# Nanobody substitutions against a YdhG-like protein

The target is a YdhG-like domain-containing protein from Hyphomonadaceae, possibly one domain of a longer chain.

Target sequence: MSKAALAAPTVEAAFDAFPPPARAYLLQLRGLILTTAQETQGVGPLTETLKWGEPAYLTAATKSGTTIRLGWKPAAPNTAQLLVHCSTTLVNDWRERYADKLAFSGTRAIDLDITAPLPRAELAHCIAMALTYHARKPAK

Starting nanobody (VHH) sequence: DVQLQESGGGLVQAGGSLRLSCAASGSISSFGFVGWWRQAPGKEREFVARIDREGDIYLADSVKGRFTISIDSAENTLALQMNRLKPEDTAVYYCFAINEDVYWGQGTQVTVSS

Modelled complex:
Amino acid sequence: MSKAALAAPTVEAAFDAFPPPARAYLLQLRGLILTTAQETQGVGPLTETLKWGEPAYLTAATKSGTTIRLGWKPAAPNTAQLLVHCSTTLVNDWRERYADKLAFSGTRAIDLDITAPLPRAELAHCIAMALTYHARKPAK
Amino acid sequence: DVQLQESGGGLVQAGGSLRLSCAASGSISSFGFVGWWRQAPGKEREFVARIDREGDIYLADSVKGRFTISIDSAENTLALQMNRLKPEDTAVYYCFAINEDVYWGQGTQVTVSS
């Protein structure tokens, strides 16, 4: 069974451009994003696409959240990244809750060690926060 | 709407060198990733190398140390310098560029004779 059976050919090509260990890890993370979206009220179906060549997950139907991107950099070969827009408060909010369990870069990224198991519970919560980011914000 | 055109392929003896070039109709440095894939007869496409818009380079293990990828911003071209070529490097080489969609060139043949 191809792990790319559910992804559009363009998104499949982006995953295939990651090294195999990073690709395998990022596909697990993709699965968690999709499952979390299904299990989180108000998120609806995600749009899977590319942003700047990176796999990206949008709440285009409901507009409930912010875009999640998946990344990897050759300078840190054992680190995969879950990325959000730098203008959100998400990384700061996540850091307040998970500083002892997750690593972060700036205001944009969760840094994930691809040699360790995916921290599913912590990530599912962070993903749900991202996918409901706009729906959770107080009215102005 | 983006057009990619490869050049520089040909026949070369093992141990030799070739330089592939890829010209783009749009600004090549504005893509998220640009790079090279190859396909040998009867095999699936194999990733070779990519460079992102921040200049970070990833080379497949099979070509690391032998191939170099670069962008010439003045000429708006992507290049692949291939040194110490082996018969196993024989393939059609495709330029690619990725942003919100994936664009491919038509390919250029590289043949390495033993």

The site spans a helical stretch from Thr10 to Ala17, the loop residues Phe18 and Pro19, a strand-and-loop segment from Thr49 to Glu54, and a loop bearing Trp72, Lys73 and Pro74. Numbering runs sequentially along each chain, with no antibody scheme.

Nothing here is measured: all structures and binding effects are computed. Each round makes a substitution in the reference, the best binder so far.

## Round 1: p.Asp101Thr

Should I prioritize p.Asp101Thr when choosing binders to make?

Prediction: No particular reason; modelled binding is about unchanged. Asp101, in the binder's CDR3, only grazes target Thr10, and threonine does likewise. The negative charge seems dispensable, and the starting design remains the reference.

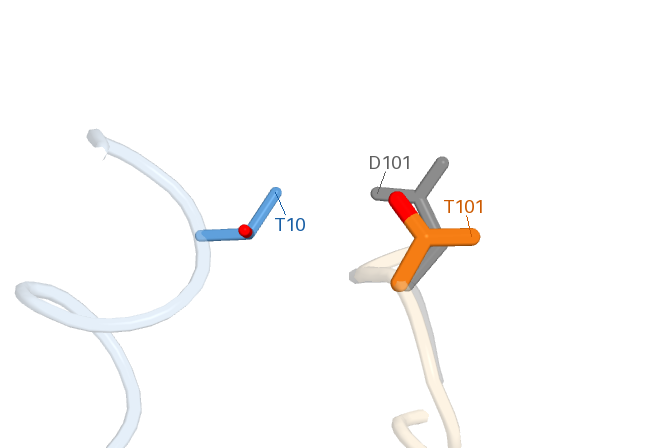
Binder p.Asp101Thr beside target Thr10, with the old side chain gray, the new one orange and target residues blue. In every panel, a dashed line is a polar contact in that particular model; the text counts only contacts that most of the models share.

## Round 2: p.Phe33Tyr

What's the binding verdict on p.Phe33Tyr?

Prediction: Unfavorable, with weaker binding expected. Either ring at this CDR1 position rests against target Gly53 and Glu54, so the contacts do not explain the loss. The added hydroxyl may be awkward to accommodate. Phe33 stays.

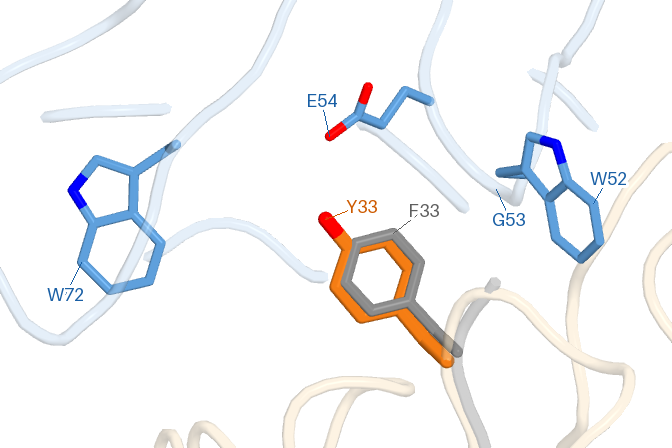
Binder p.Phe33Tyr with target Trp52, Gly53, Glu54 and Trp72.

## Round 3: p.Gly32Arg

I'm deciding whether to order p.Gly32Arg. Does it bind better or worse than the reference?

Prediction: Much worse; computed binding drops sharply. Gly32 in CDR1 lightly touches target Trp52 and Gly53, whereas the arginine variant cannot be placed reliably on the target. A long, charged side chain may not fit where there was none.

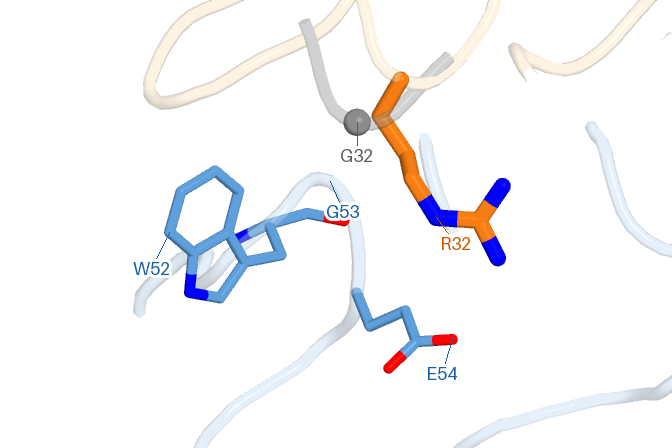
Binder p.Gly32Arg with target Trp52, Gly53 and Glu54.

## Round 4: p.Gly32Tyr

Would ordering p.Gly32Tyr give me a better binder than I have now?

Prediction: No, a far worse one is expected. Replacing glycine with an aromatic ring beside target Trp52 and Gly53 again leaves no trustworthy binding arrangement. Tyrosine is neutral, so charge is unlikely to be the shared problem.

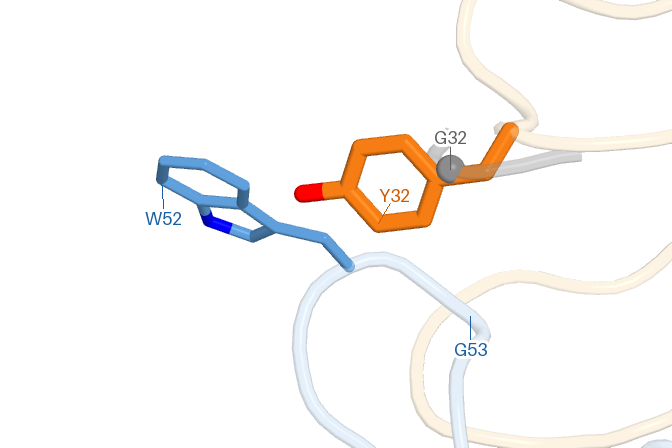
Binder p.Gly32Tyr with target Trp52 and Gly53.

## Round 5: p.Gly32Thr

Does p.Gly32Thr deserve priority?

Prediction: No, deprioritize it; predicted binding falls steeply. Even this modest side chain leaves the complex uncertain. Glycine may allow a close approach to target Trp52 and Gly53, or a backbone bend that other residues resist. Gly32 stays.

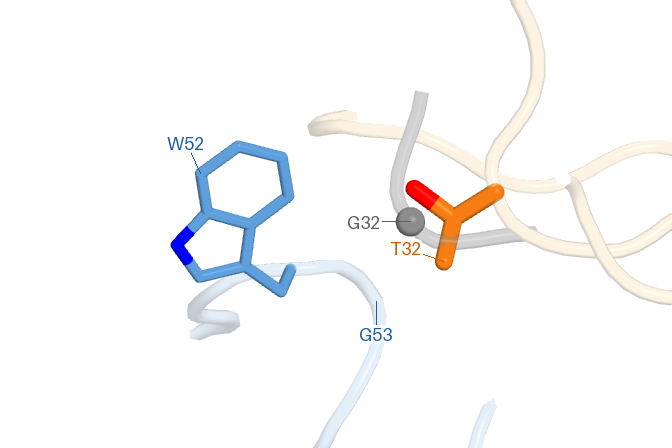
Binder p.Gly32Thr with target Trp52 and Gly53.

## Round 6: p.Ile28Leu

What's the verdict on p.Ile28Leu?

Prediction: Favorable, with stronger modelled binding. Neither residue at this CDR1 position keeps a steady hold on the target, so direct contacts offer no explanation. Moving the side chain's branch point might help the loop settle. The Leu28 design becomes the reference.

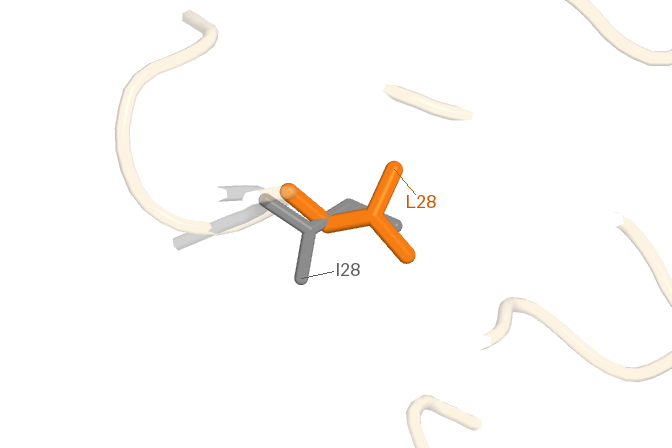
Binder p.Ile28Leu, with no target residue near enough to draw.

## Round 7: p.Tyr58Phe

If I order p.Tyr58Phe, will it bind better or worse than the reference?

Prediction: Much worse; expected binding drops a long way. In the reference, CDR2 Tyr58 nestles against target Phe18, Pro19 and Trp72. Phenylalanine keeps Pro19 and Trp72 but trades Phe18 for Pro74, while binder Val102 picks up target Ala13.

Only a hydroxyl is removed, so it may help seat the ring, although no hydrogen bond to the target is evident.

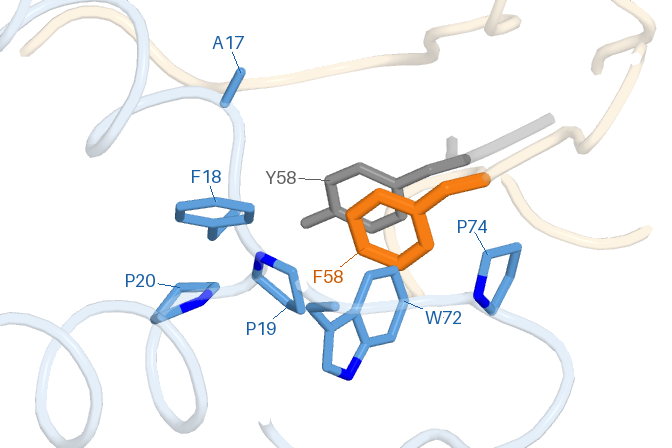
Binder p.Tyr58Phe with target Phe18, Pro19, Trp72 and Pro74.

## Round 8: p.Tyr58Val

Would p.Tyr58Val give me a better binder?

Prediction: No, a much worse one in the model. Tyrosine's fit against target Phe18, Pro19 and Trp72 gives way to a complex too uncertain to interpret. Valine probably lacks the reach and flat face that suit this ring-rich patch.

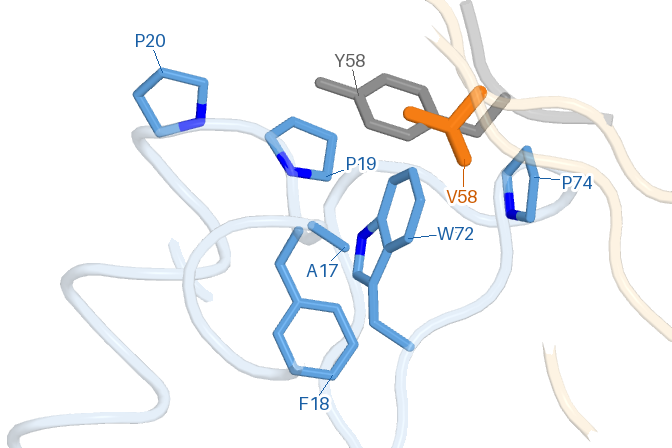
Binder p.Tyr58Val with target Phe18, Pro19, Trp72 and Pro74.

## Round 9: p.Glu100Asp

Should I put p.Glu100Asp high on my list?

Prediction: No, move it down; computed binding falls. Glu100 in CDR3 forms a salt bridge with target Lys51, while aspartate merely brushes Leu50, Lys51 and Trp52. The charge is the same, but a side chain one carbon shorter apparently cannot deliver it. Glu100 stays.

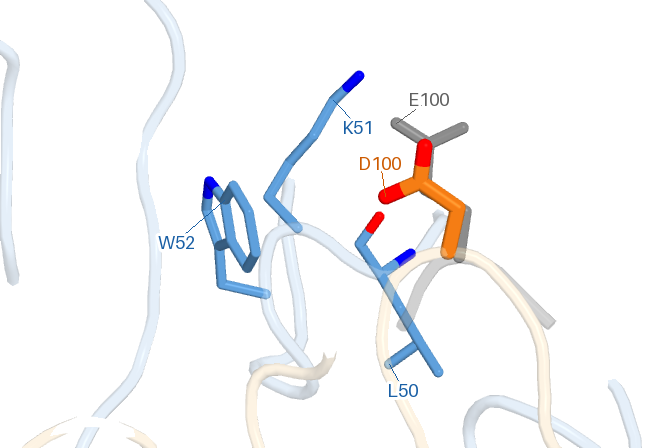
Binder p.Glu100Asp with target Leu50, Lys51 and Trp52.

## Round 10: p.Gly32Arg

What's the verdict on p.Gly32Arg with Leu28 now in place?

Prediction: Strongly unfavorable, with much weaker binding expected. Where glycine made only light contact, arginine now hydrogen-bonds to the backbone of target Trp52 and forms a salt bridge with target Glu54. In the binder's framework, Trp37 gains target Ala13, Phe47 gains Phe18, and Arg45 pairs with Asp16.

However, binder Asp52 and Glu54 lose their salt bridges to target Lys73, and binder Tyr58 leaves Phe18. Making room for arginine seems to shift the nanobody at CDR2's expense. Gly32 stays.

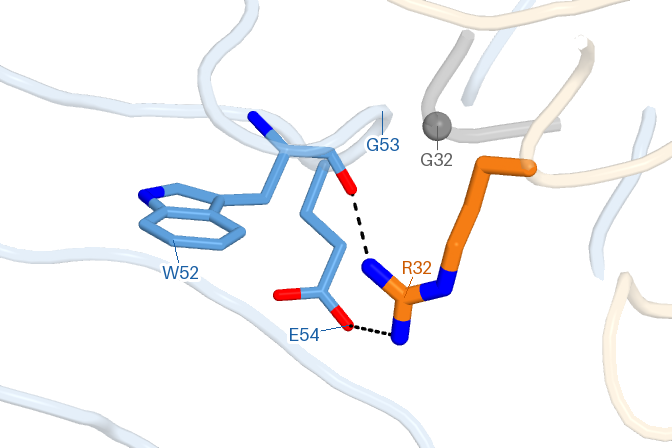
Binder p.Gly32Arg with target Trp52, Gly53 and Glu54.

## Round 11: p.Ile98Arg

I'm considering p.Ile98Arg. Is it better or worse than the reference?

Prediction: Far worse; modelled binding drops heavily. Ile98 in CDR3 lies against target Gly53, and with arginine no dependable complex emerges. A long, charged residue may be hard to house so near the target backbone.

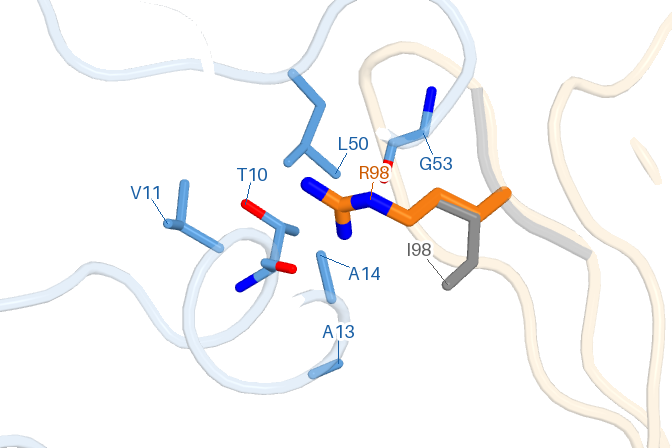
Binder p.Ile98Arg laid onto the reference pose, with target Thr10, Ala13, Leu50 and Gly53.

## Round 12: p.Tyr58Leu

Would ordering p.Tyr58Leu improve on my current binder?

Prediction: No, it is predicted to be far worse. Like phenylalanine, leucine contacts target Pro19, Trp72 and Pro74 but misses Phe18. Binder Trp37 also loses target Asp16 and binder Asp56 loses Pro74, though binder Trp104 gains Ala8. Hydrophobicity alone seems insufficient here, and Tyr58 stays.

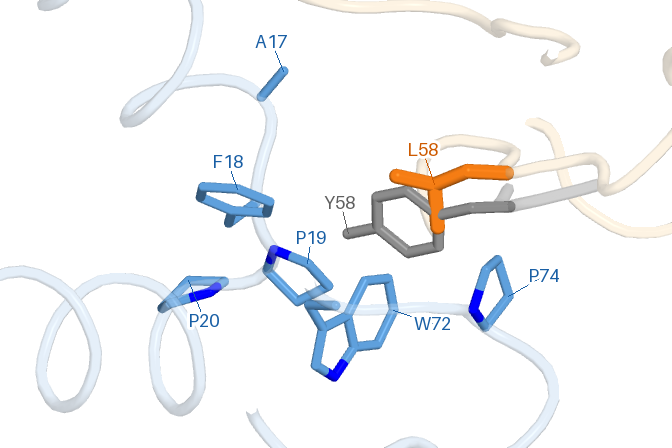
Binder p.Tyr58Leu with target Phe18, Pro19, Trp72 and Pro74.

## Round 13: p.Asp101Gly

Should I prioritize making p.Asp101Gly?

Prediction: No, deprioritize it; expected binding falls. Glycine skims target Thr10 just as aspartate does, leaving the loss unexplained by contacts. Since threonine is tolerated, extra flexibility in CDR3 is a likelier cause than the missing charge. Asp101 stays.

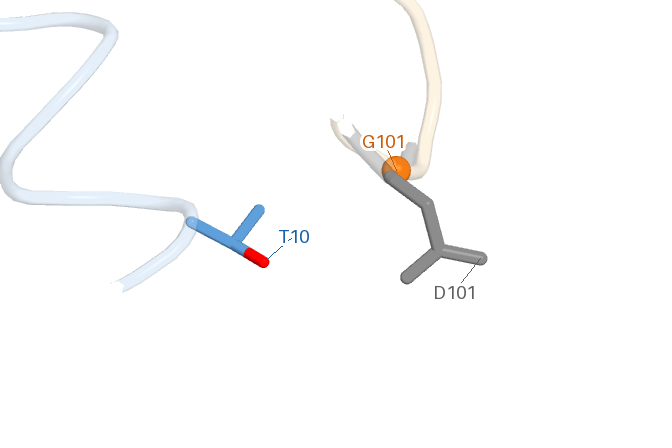
Binder p.Asp101Gly beside target Thr10.

## Round 14: p.Ile98Asn

What's the binding verdict on p.Ile98Asn?

Prediction: Very unfavorable, with much weaker computed binding. Isoleucine sits against target Gly53, but the asparagine variant has no convincing placement. The two are similar in size, so the polar amide may lack suitable partners in this space.

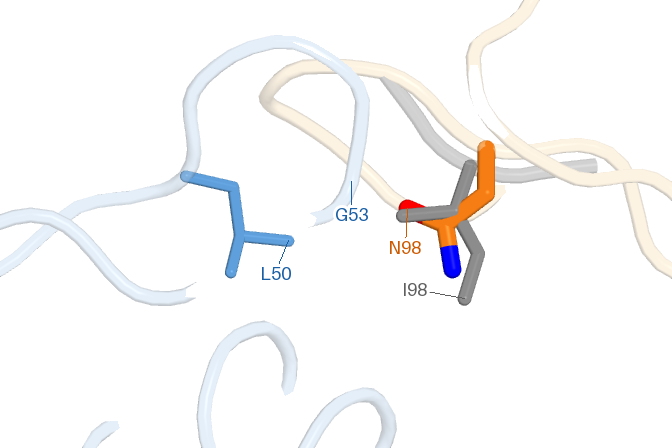
Binder p.Ile98Asn laid onto the reference pose, with target Leu50 and Gly53.

## Round 15: p.Ile98Ser

I'm weighing an order for p.Ile98Ser. Does it bind better or worse than the reference?

Prediction: Better; modelled binding improves. Serine exchanges isoleucine's packing on target Gly53 for a faint touch of Trp52 and Gly53. Binder Trp37 gains target Ala13 and binder Glu100 now also lies along Lys51, although binder Asn99 loses its hydrogen bond to the Trp52 backbone.

A small residue may let its neighbors settle against the target, without the burden of a larger polar group like that of asparagine or arginine. Ser98 joins Leu28 in the reference.

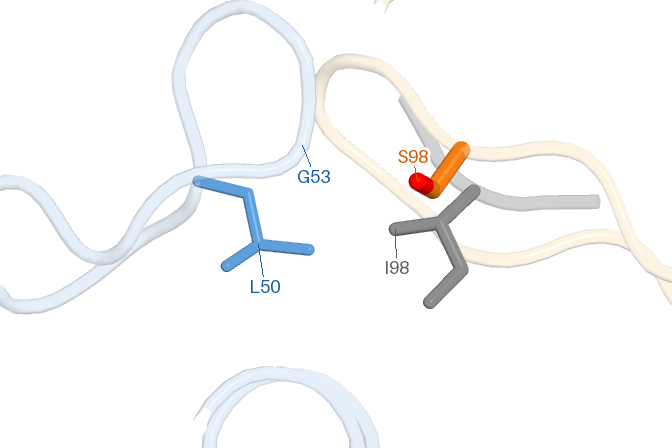
Binder p.Ile98Ser with target Leu50 and Gly53.

## Round 16: p.Val102Ile

Would p.Val102Ile get me a better binder than I have now?

Prediction: Yes, a better binder is expected. Val102 in CDR3 rests on target Thr10; isoleucine keeps that contact and also reaches Leu50. Its extra carbon plausibly extends the nonpolar packing between the target's helix and strand. Ile102 is carried into the reference.

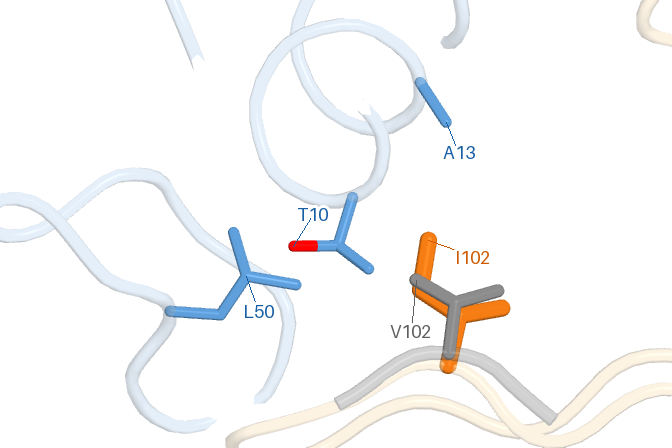
Binder p.Val102Ile with target Thr10, Ala13 and Leu50.

## Round 17: p.Ser98Ala

Is p.Ser98Ala one to prioritize?

Prediction: No particular reason; predicted binding is about the same. Alanine, like serine, makes only glancing contact with target Trp52 and Gly53. This suggests that serine's advantage comes from its small size rather than its hydroxyl. Ser98 stays.

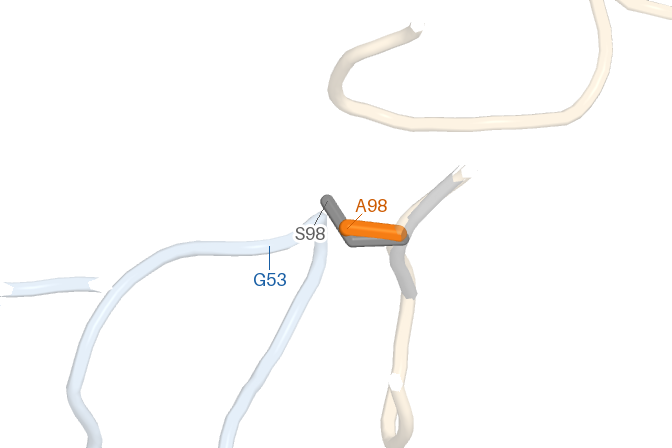
Binder p.Ser98Ala beside target Gly53.

## The resulting design

The best design overall is p.Ile28Leu/p.Ile98Ser/p.Val102Ile. It is predicted to bind far better than the starting nanobody, with a confidently modelled interface.

Final sequence: DVQLQESGGGLVQAGGSLRLSCAASGSLSSFGFVGWWRQAPGKEREFVARIDREGDIYLADSVKGRFTISIDSAENTLALQMNRLKPEDTAVYYCFASNEDIYWGQGTQVTVSS

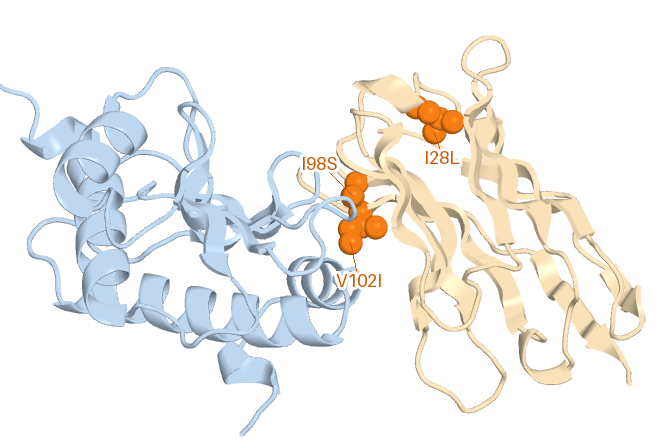
The whole final complex, with the target pale blue, the binder pale orange and the side chains that differ from the start as orange spheres.

## What does this target want from a binder?

The predictions favor acidic side chains facing the target's lysines. Binder Asp52, Glu54 and Asp56 gather around Lys73, and binder Glu100 has the length to pair with Lys51. They also favor tyrosine at binder position 58, against target Phe18, Pro19 and Trp72.

Around target Trp52 and Gly53, the preferred binder residues are glycine at 32, phenylalanine at 33, and serine or alanine at 98. Isoleucine at 102 spans target Thr10 and Leu50, while leucine at 28 appears to help indirectly.

Other modelled contacts go untested by substitution. Binder Trp37 and Phe47 cover the helix, binder Arg50 hydrogen-bonds to the Ala17 backbone, and binder Arg53 and Asn99 lean on Trp52, with Asn99 also bonding backbone to backbone with Gly53.

The predictions argue against adding a side chain at binder position 32, replacing Tyr58 or shortening Glu100, and against tyrosine at 33, arginine or asparagine at 98, and glycine at 101. New contacts look most useful when they leave the existing CDR2 interactions intact.